Scientist: A phenylalanine stands out on the helical face of this target, a YlbF family regulator from Halarsenatibacteraceae, amid methionines and many glutamines. The binder is a nanobody, and numbering is sequential along each chain, with no antibody scheme.

The target sequence is: MALIEKAEALADEIVESSEFKEMKRAEKNITEDDEAKELMEEFQSAQQRVQMAQMNGQSLGQDQQKEIQNLQAKMQSNPKISDFIEAQQNFSKVMETVNQTISEAIENSEAGSIITE

The starting nanobody is: QVQLQESGGGLVQAGGSLRLSCAVSGISFSFHQNYWYRQAPGKQRELVAIIDKKGKGQYADSAKGRFTISRDNTKNTVYLQMDNLKPEDTAVYYCNAQDYFKDYWGQGTQVTVSS

Predicted structure:
């Protein structure tokens, strides 16, 4: 089996995982809910204004800082956005396990038998 | 949890080019923004480039016209093409991803530009 074929099989398993499917379902739930969608867009616009100000050498005003904090609080209380954040964390754990398994295999090969059983 | 892995740094002569890569895993590529930062010795970390989810890049004045940020959604990878490099571009370059509540950082890749 070619290395690429194994990587494709792993990718197939990842996208079939419940964690990935729940993350994609939670994303869809946000895009189909006008309130959640508007809140996400409002936050993303505020973040972009912050980043543009930083690139232009400007500091944030207190009103801009309060706007970001208020939007974060609203997003944490929105059940669809909250569900997405949790689903993404769960999927992130899946990817961490995959990456760690690969990294440990490579390290064991490079380190020989010095440390691991 | 979220993994950002930078690569592509190295030593290059002034006027040369490098392409940095950042592989991103463990978060939705649809709902986060990506950034490249750099930090020279003894200086504060500074924002170099931003790419939004639609692929539009924005650049600091020091990078404008010389650097190009891009992303390949099929590979979950963000790139920084750096052309016409100058000694003042010498720094550790960091990939950053930002979602609603958290920043995620890579370990950095060293870029050294000799005169």

How does the binder meet that residue?

Colleague: Its CDR1 loop lies against that phenylalanine, target Phe84, while CDR3 reaches toward target Met75 and Ile85, and CDR2 toward Met52 and Met55. All structures and binding effects here come from a computer model, not from measurement. Each trial is compared with the parent sequence, the best design up to that point.

Scientist: What does the first trial, p.Phe31Ser in CDR1, do?

Colleague: It is predicted to bind worse. In the parent sequence, binder Phe31 rests against target Glu27, Ile30, Met40 and Phe84. The variant has no reliable pose, but a small, polar serine probably leaves that largely nonpolar patch uncovered.

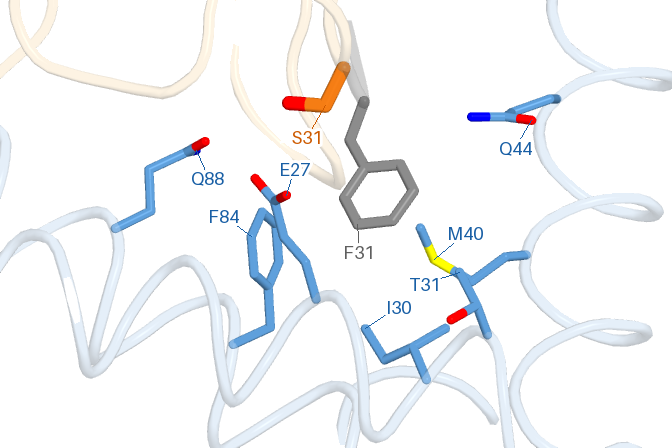
Binder p.Phe31Ser overlaid on the parent pose near target Glu27, Ile30, Met40 and Phe84, with the old side chain gray, the new one orange and target residues blue. Dashes in these pictures mark polar contacts in a single prediction; only those that persist from model to model count as bonds in the text.

Scientist: And p.Ile50Gln with p.Tyr59Leu, both in CDR2?

Colleague: Predicted affinity is lower. Binder Ile50 lies against target Gln51 and Met55, while Tyr59 only grazes Met55. A polar amide may suit the methionine less well than isoleucine does, but the variant's placement is uncertain and neither mutation can be singled out.

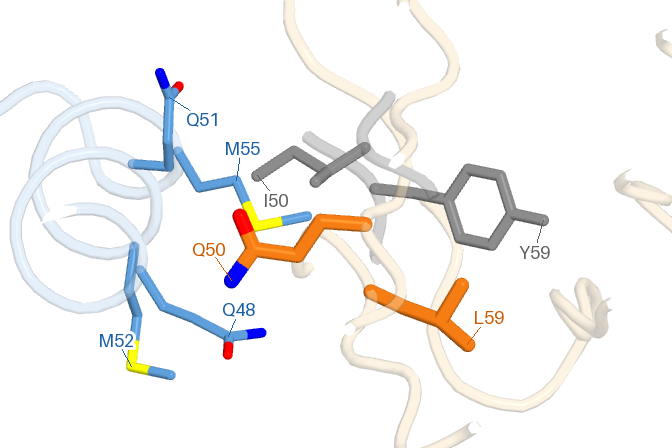
Binder p.Ile50Gln and p.Tyr59Leu with target Gln48, Gln51, Met52 and Met55.

Scientist: How about p.Tyr59Phe together with p.Asp99Glu in CDR3?

Colleague: The pair is computed to be unfavorable. Binder Tyr59 loses its hydroxyl, and Asp99, which hydrogen-bonds to target Gln88, grows by a methylene. The longer reach could spoil that bond, though the model settles on no arrangement that would show it.

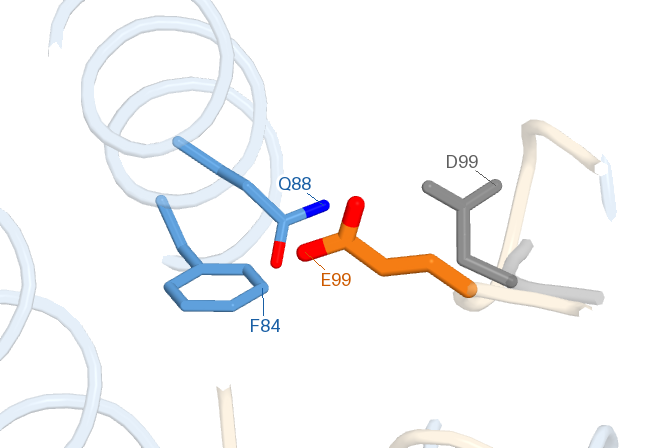
Binder p.Asp99Glu overlaid on the parent pose beside target Phe84 and Gln88.

Scientist: What comes of p.Ser28Thr in CDR1 with p.Tyr59Lys?

Colleague: This variant is predicted to bind worse. Binder Ser28 hydrogen-bonds to target Glu27, touches Phe84 and bonds through its backbone to Gln88. Threonine's extra methyl might crowd that spot, but the lysine could also be responsible, and there is no dependable pose to consult.

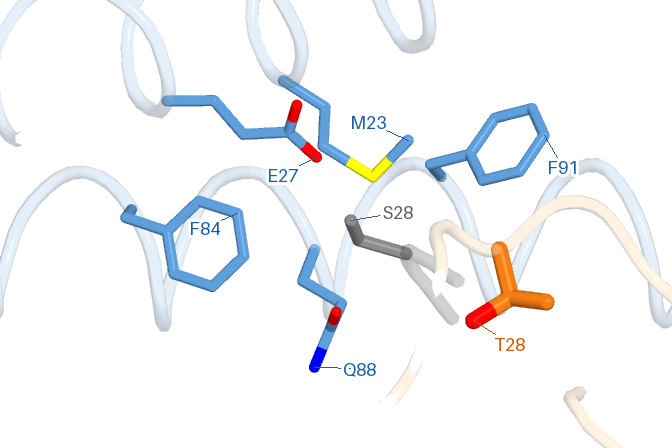
Binder p.Ser28Thr overlaid on the parent pose near target Glu27, Phe84 and Gln88.

Scientist: What happens with p.Tyr100Phe in CDR3?

Colleague: It is computed to be favorable and joins the parent sequence. Binder Tyr100 sits among target Met40, Phe43, Met75 and Ile85, with a backbone hydrogen bond to Gln72. Phenylalanine keeps all of that and adds Phe84. Burying a hydroxyl without a partner is costly, so a plain ring probably suits this oily pocket better.

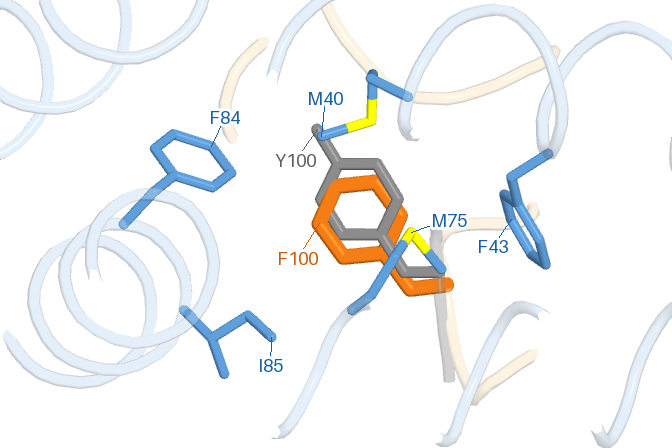
Binder p.Tyr100Phe among target Met40, Phe43, Met75, Phe84 and Ile85.

Scientist: Where does p.Tyr35Ala in CDR1, combined with p.Asp99Ser, leave things?

Colleague: Predicted affinity falls. Binder Ser99 keeps the aspartate's hydrogen bond to target Gln88 and backbone bond to Gln47, but Ala35 hardly reaches Gln51, which the tyrosine covered. Binder Tyr37 also loses its hydrogen bond to Gln51, while Lys53 gains contact with target Glu41. The losses around Gln51 are a plausible cause, although the mutations are not separated.

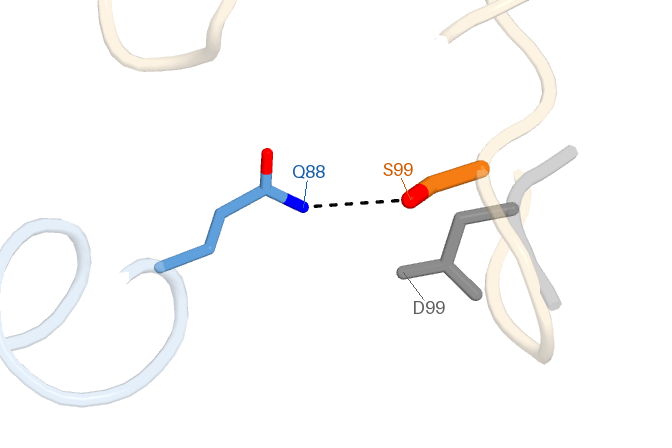
Binder p.Asp99Ser beside target Gln88.

Scientist: And p.Ile50Val paired with p.Asp99Glu?

Colleague: They are predicted to be damaging. Binder Ile50 now contacts target Gln51, Met52 and Met55, and the shorter valine may cover them less well. Glu99 again appears in a variant that the model cannot place with confidence, but never alone, so its share is unknown.

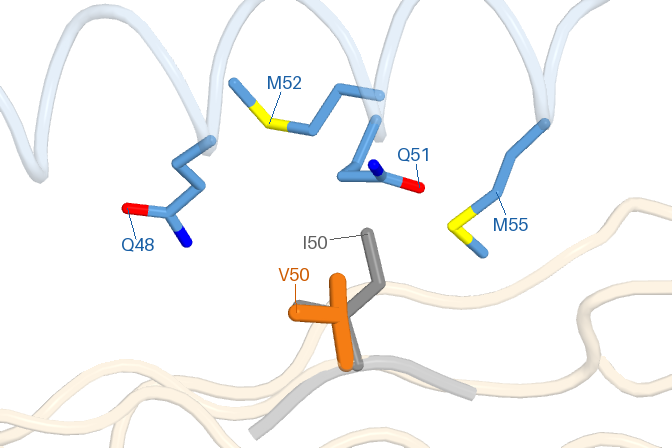
Binder p.Ile50Val with target Gln48, Gln51, Met52 and Met55.

Scientist: What about p.Lys54Arg in CDR2?

Colleague: It is predicted to be tolerated, with no clear gain, so the parent sequence stays. Both side chains are positive, and neither holds a lasting contact with the target. Binder Gln33 picks up contact with target Gln48, to little apparent effect.

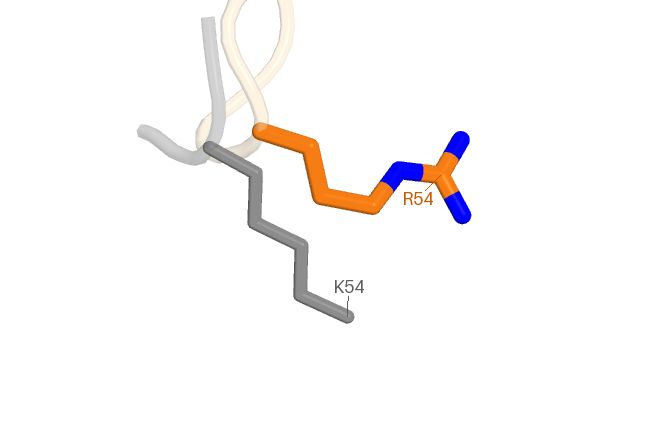
Binder p.Lys54Arg, with no target residue close enough to be drawn.

Scientist: How does p.Phe31Ile with p.Phe100Tyr fare?

Colleague: It is predicted to bind far worse, and no trustworthy pose emerges. In the parent sequence, both binder rings touch target Met40 and Phe84. Restoring Tyr100 undoes an earlier gain, and the size of this drop suggests that Ile31 costs something too. Isoleucine is hydrophobic, but its branched shape may not replace a broad, flat ring.

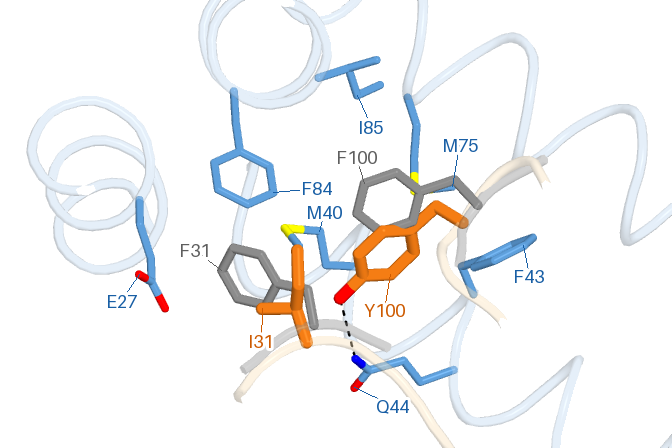
Binder p.Phe31Ile and p.Phe100Tyr around target Glu27, Met40, Phe43, Met75, Phe84 and Ile85.

Scientist: And p.Phe31Gln by itself?

Colleague: That is computed to be unfavorable. Binder Gln31 keeps the backbone bond to target Gln44, still touches Glu27 and Met40, and even adds a hydrogen bond to Glu27. However, it gives up the ring's contacts with target Ile30, Thr31 and Phe84. The new bond apparently cannot repay that lost packing.

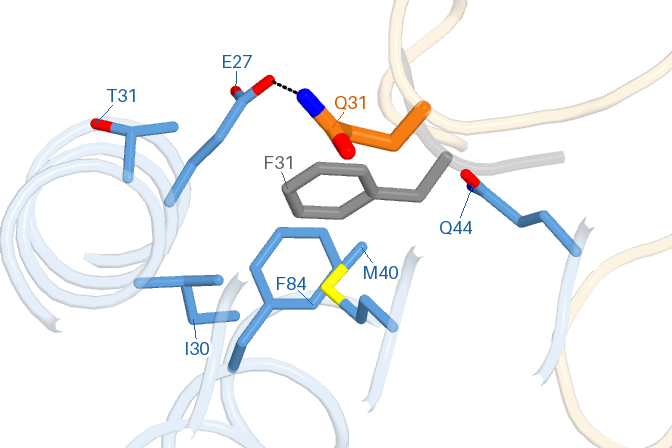
Binder p.Phe31Gln with target Glu27, Ile30, Thr31, Met40, Gln44 and Phe84.

Scientist: What does p.Gln33Leu in CDR1 bring?

Colleague: Predicted affinity is about the same, and the mutation is not kept. Binder Gln33 only brushes target Gln44, Gln47 and Gln48, whereas leucine nestles against them. Covering polar amides with a hydrocarbon probably earns little.

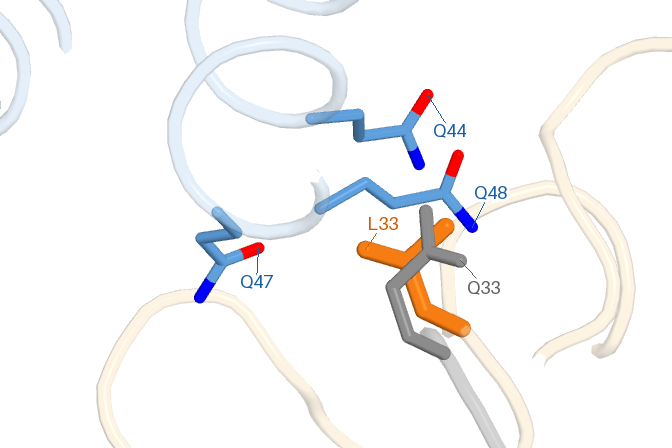
Binder p.Gln33Leu beside target Gln44, Gln47 and Gln48.

Scientist: How does p.Tyr35His compare?

Colleague: It is computed to be neutral, so tyrosine remains. Histidine lies against target Gln51 just as tyrosine does. Since the alanine variant largely lost that contact, a ring of either kind may be enough here.

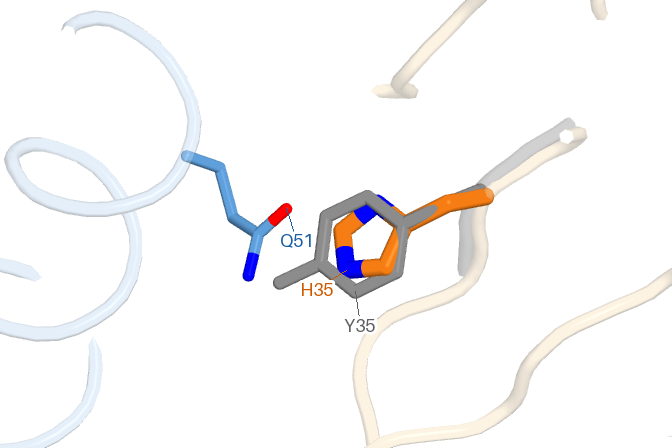
Binder p.Tyr35His beside target Gln51.

Scientist: What is the effect of p.His32Leu in CDR1?

Colleague: It is predicted to bind far better and enters the parent sequence. Neither histidine nor leucine makes a steady contact with the target, so direct contacts do not explain the gain. Elsewhere, binder Ser30 now rests against target Glu27, and Lys53 hydrogen-bonds to target Ser45. Leucine may help the loop settle into a suitable shape, but that is an inference.

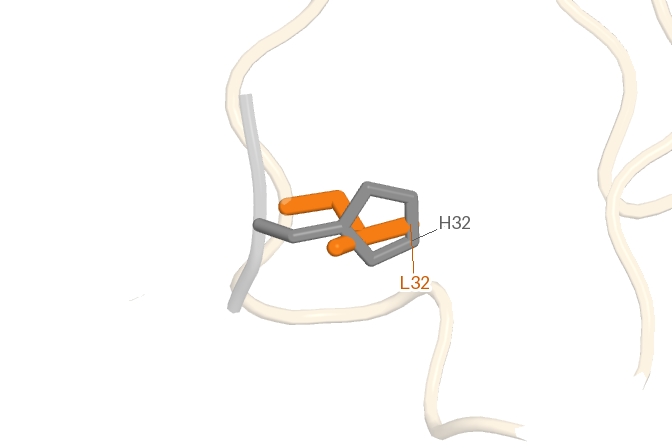
Binder p.His32Leu, with no target residue near enough to be drawn.

Scientist: And p.Gln98Arg in CDR3?

Colleague: Predicted binding hardly changes, and the parent sequence stands. Arginine, like glutamine, only skims target Gln47 and Gln51, which offer it no opposite charge. Binder Gln33 gains a hydrogen bond to the backbone of target Gln44, while the backbone of binder Ile51 loses one to Gln48, perhaps an even trade.

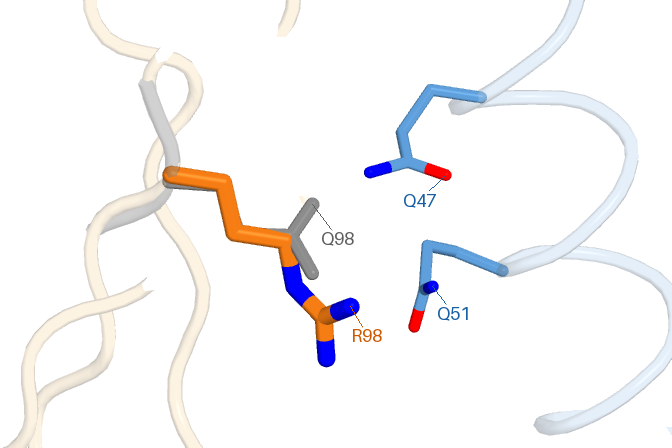
Binder p.Gln98Arg near target Gln47 and Gln51.

Scientist: What about p.Ser30Asn in CDR1?

Colleague: The mutation is predicted to be tolerated, without an advantage, and is left out. Serine and asparagine both touch target Glu27 and hydrogen-bond to it. Either small donor seems to satisfy the carboxylate.

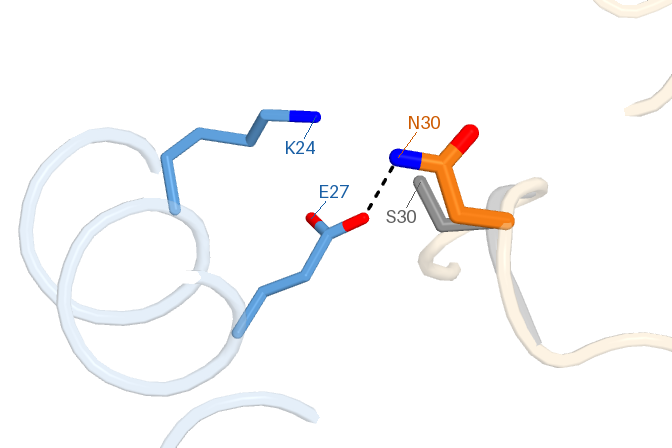
Binder p.Ser30Asn near target Lys24 and Glu27.

Scientist: How does p.Lys53Phe in CDR2 do alongside p.Asp99Phe?

Colleague: The pair is predicted to be advantageous, and both mutations are carried forward. Binder position 53 trades its hydrogen bond with target Ser45 for packing against Met40, Glu41 and Gln44, plus a backbone bond to Gln44. Position 99 trades its hydrogen bond with Gln88 for packing against Phe84, Ile85 and Gln88. Both rings plausibly extend the nonpolar contact, but this trial cannot divide the credit.

Nearby, binder Gln33 gains a hydrogen bond to target Gln48, and Asp52 meets Gln44 while coming close to the like charge of Glu41. Binder Gln1 lets go of target Ser92 and Glu96.

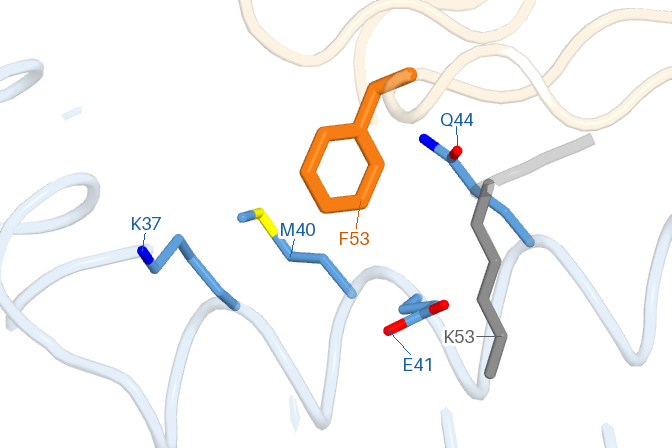
Binder p.Lys53Phe near target Lys37, Met40, Glu41 and Gln44, with the earlier binder overlaid on the new pose.

Scientist: What follows from p.Phe99Gln?

Colleague: Predicted affinity is lower. Glutamine makes only glancing contact with target Phe84 and Gln88 and no longer meets Ile85. Binder Phe101 also loses target Met75, although Tyr37 gains a hydrogen bond to Gln51. This single mutation suggests that the ring at 99 contributes in its own right.

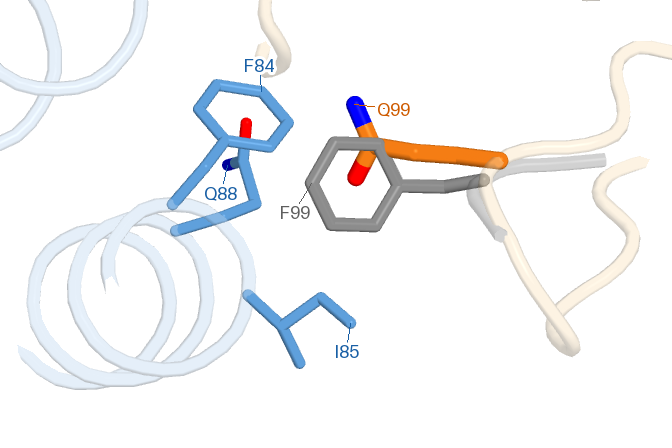
Binder p.Phe99Gln with target Phe84, Ile85 and Gln88.

Scientist: And p.Ser30Asn on the current parent sequence?

Colleague: Again it is computed to be neutral, and serine stays. Asparagine keeps the hydrogen bond to target Glu27 but not the packing, while binder Phe31 gains contact with target Thr31 and Lys37. The shifts seem to balance.

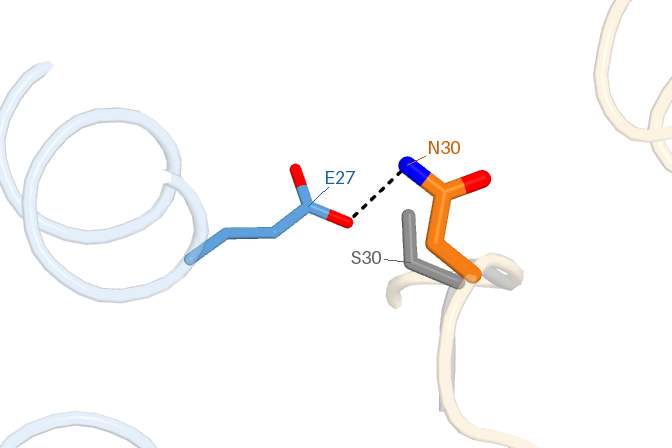
Binder p.Ser30Asn beside target Glu27.

Scientist: Which design comes out best overall?

Colleague: The one carrying p.His32Leu, p.Lys53Phe, p.Asp99Phe and p.Tyr100Phe. It is predicted to bind far better than the start, and the model is confident about its interface.

Its sequence is: QVQLQESGGGLVQAGGSLRLSCAVSGISFSFLQNYWYRQAPGKQRELVAIIDFKGKGQYADSAKGRFTISRDNTKNTVYLQMDNLKPEDTAVYYCNAQFFFKDYWGQGTQVTVSS

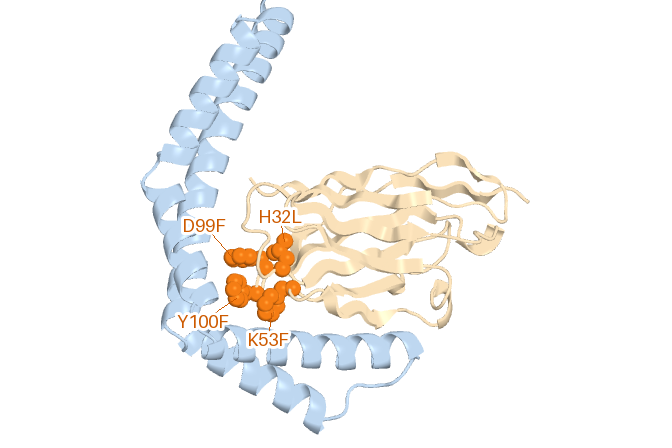
The final complex, with the target pale blue, the binder pale orange and the side chains that differ from the start as orange spheres.

Scientist: So what does this target want from a binder?

Colleague: The predictions favor aromatic rings over the nonpolar surface around target Met40, Met75, Phe84 and Ile85. Binder Phe31, Phe99 and Phe100 have the clearest support. Phe101 covers target Phe43 and Met75, and Phe53 reaches Met40, though neither is tested alone. Leucine at binder position 32 is strongly favored over histidine, apparently indirectly.

Around that core, the modelled interface uses small hydrogen-bond donors at binder positions 28 and 30 for target Glu27, and a ring at 35 and Ile50 against target Gln51. Binder Lys54 also forms a salt bridge with target Glu41 in the final design. Swapping in leucine at 33 or arginine at 98 brings no predicted gain.

The predictions argue against giving up the ring at 31, a hydroxyl on the ring at 100, and glutamine in place of Phe99. More tentatively, because they appear only in pairs, they disfavor alanine at 35, valine or glutamine at 50, and glutamate at 99. On this target's nonpolar patch, the predictions favor close aromatic packing even at the price of a hydrogen bond.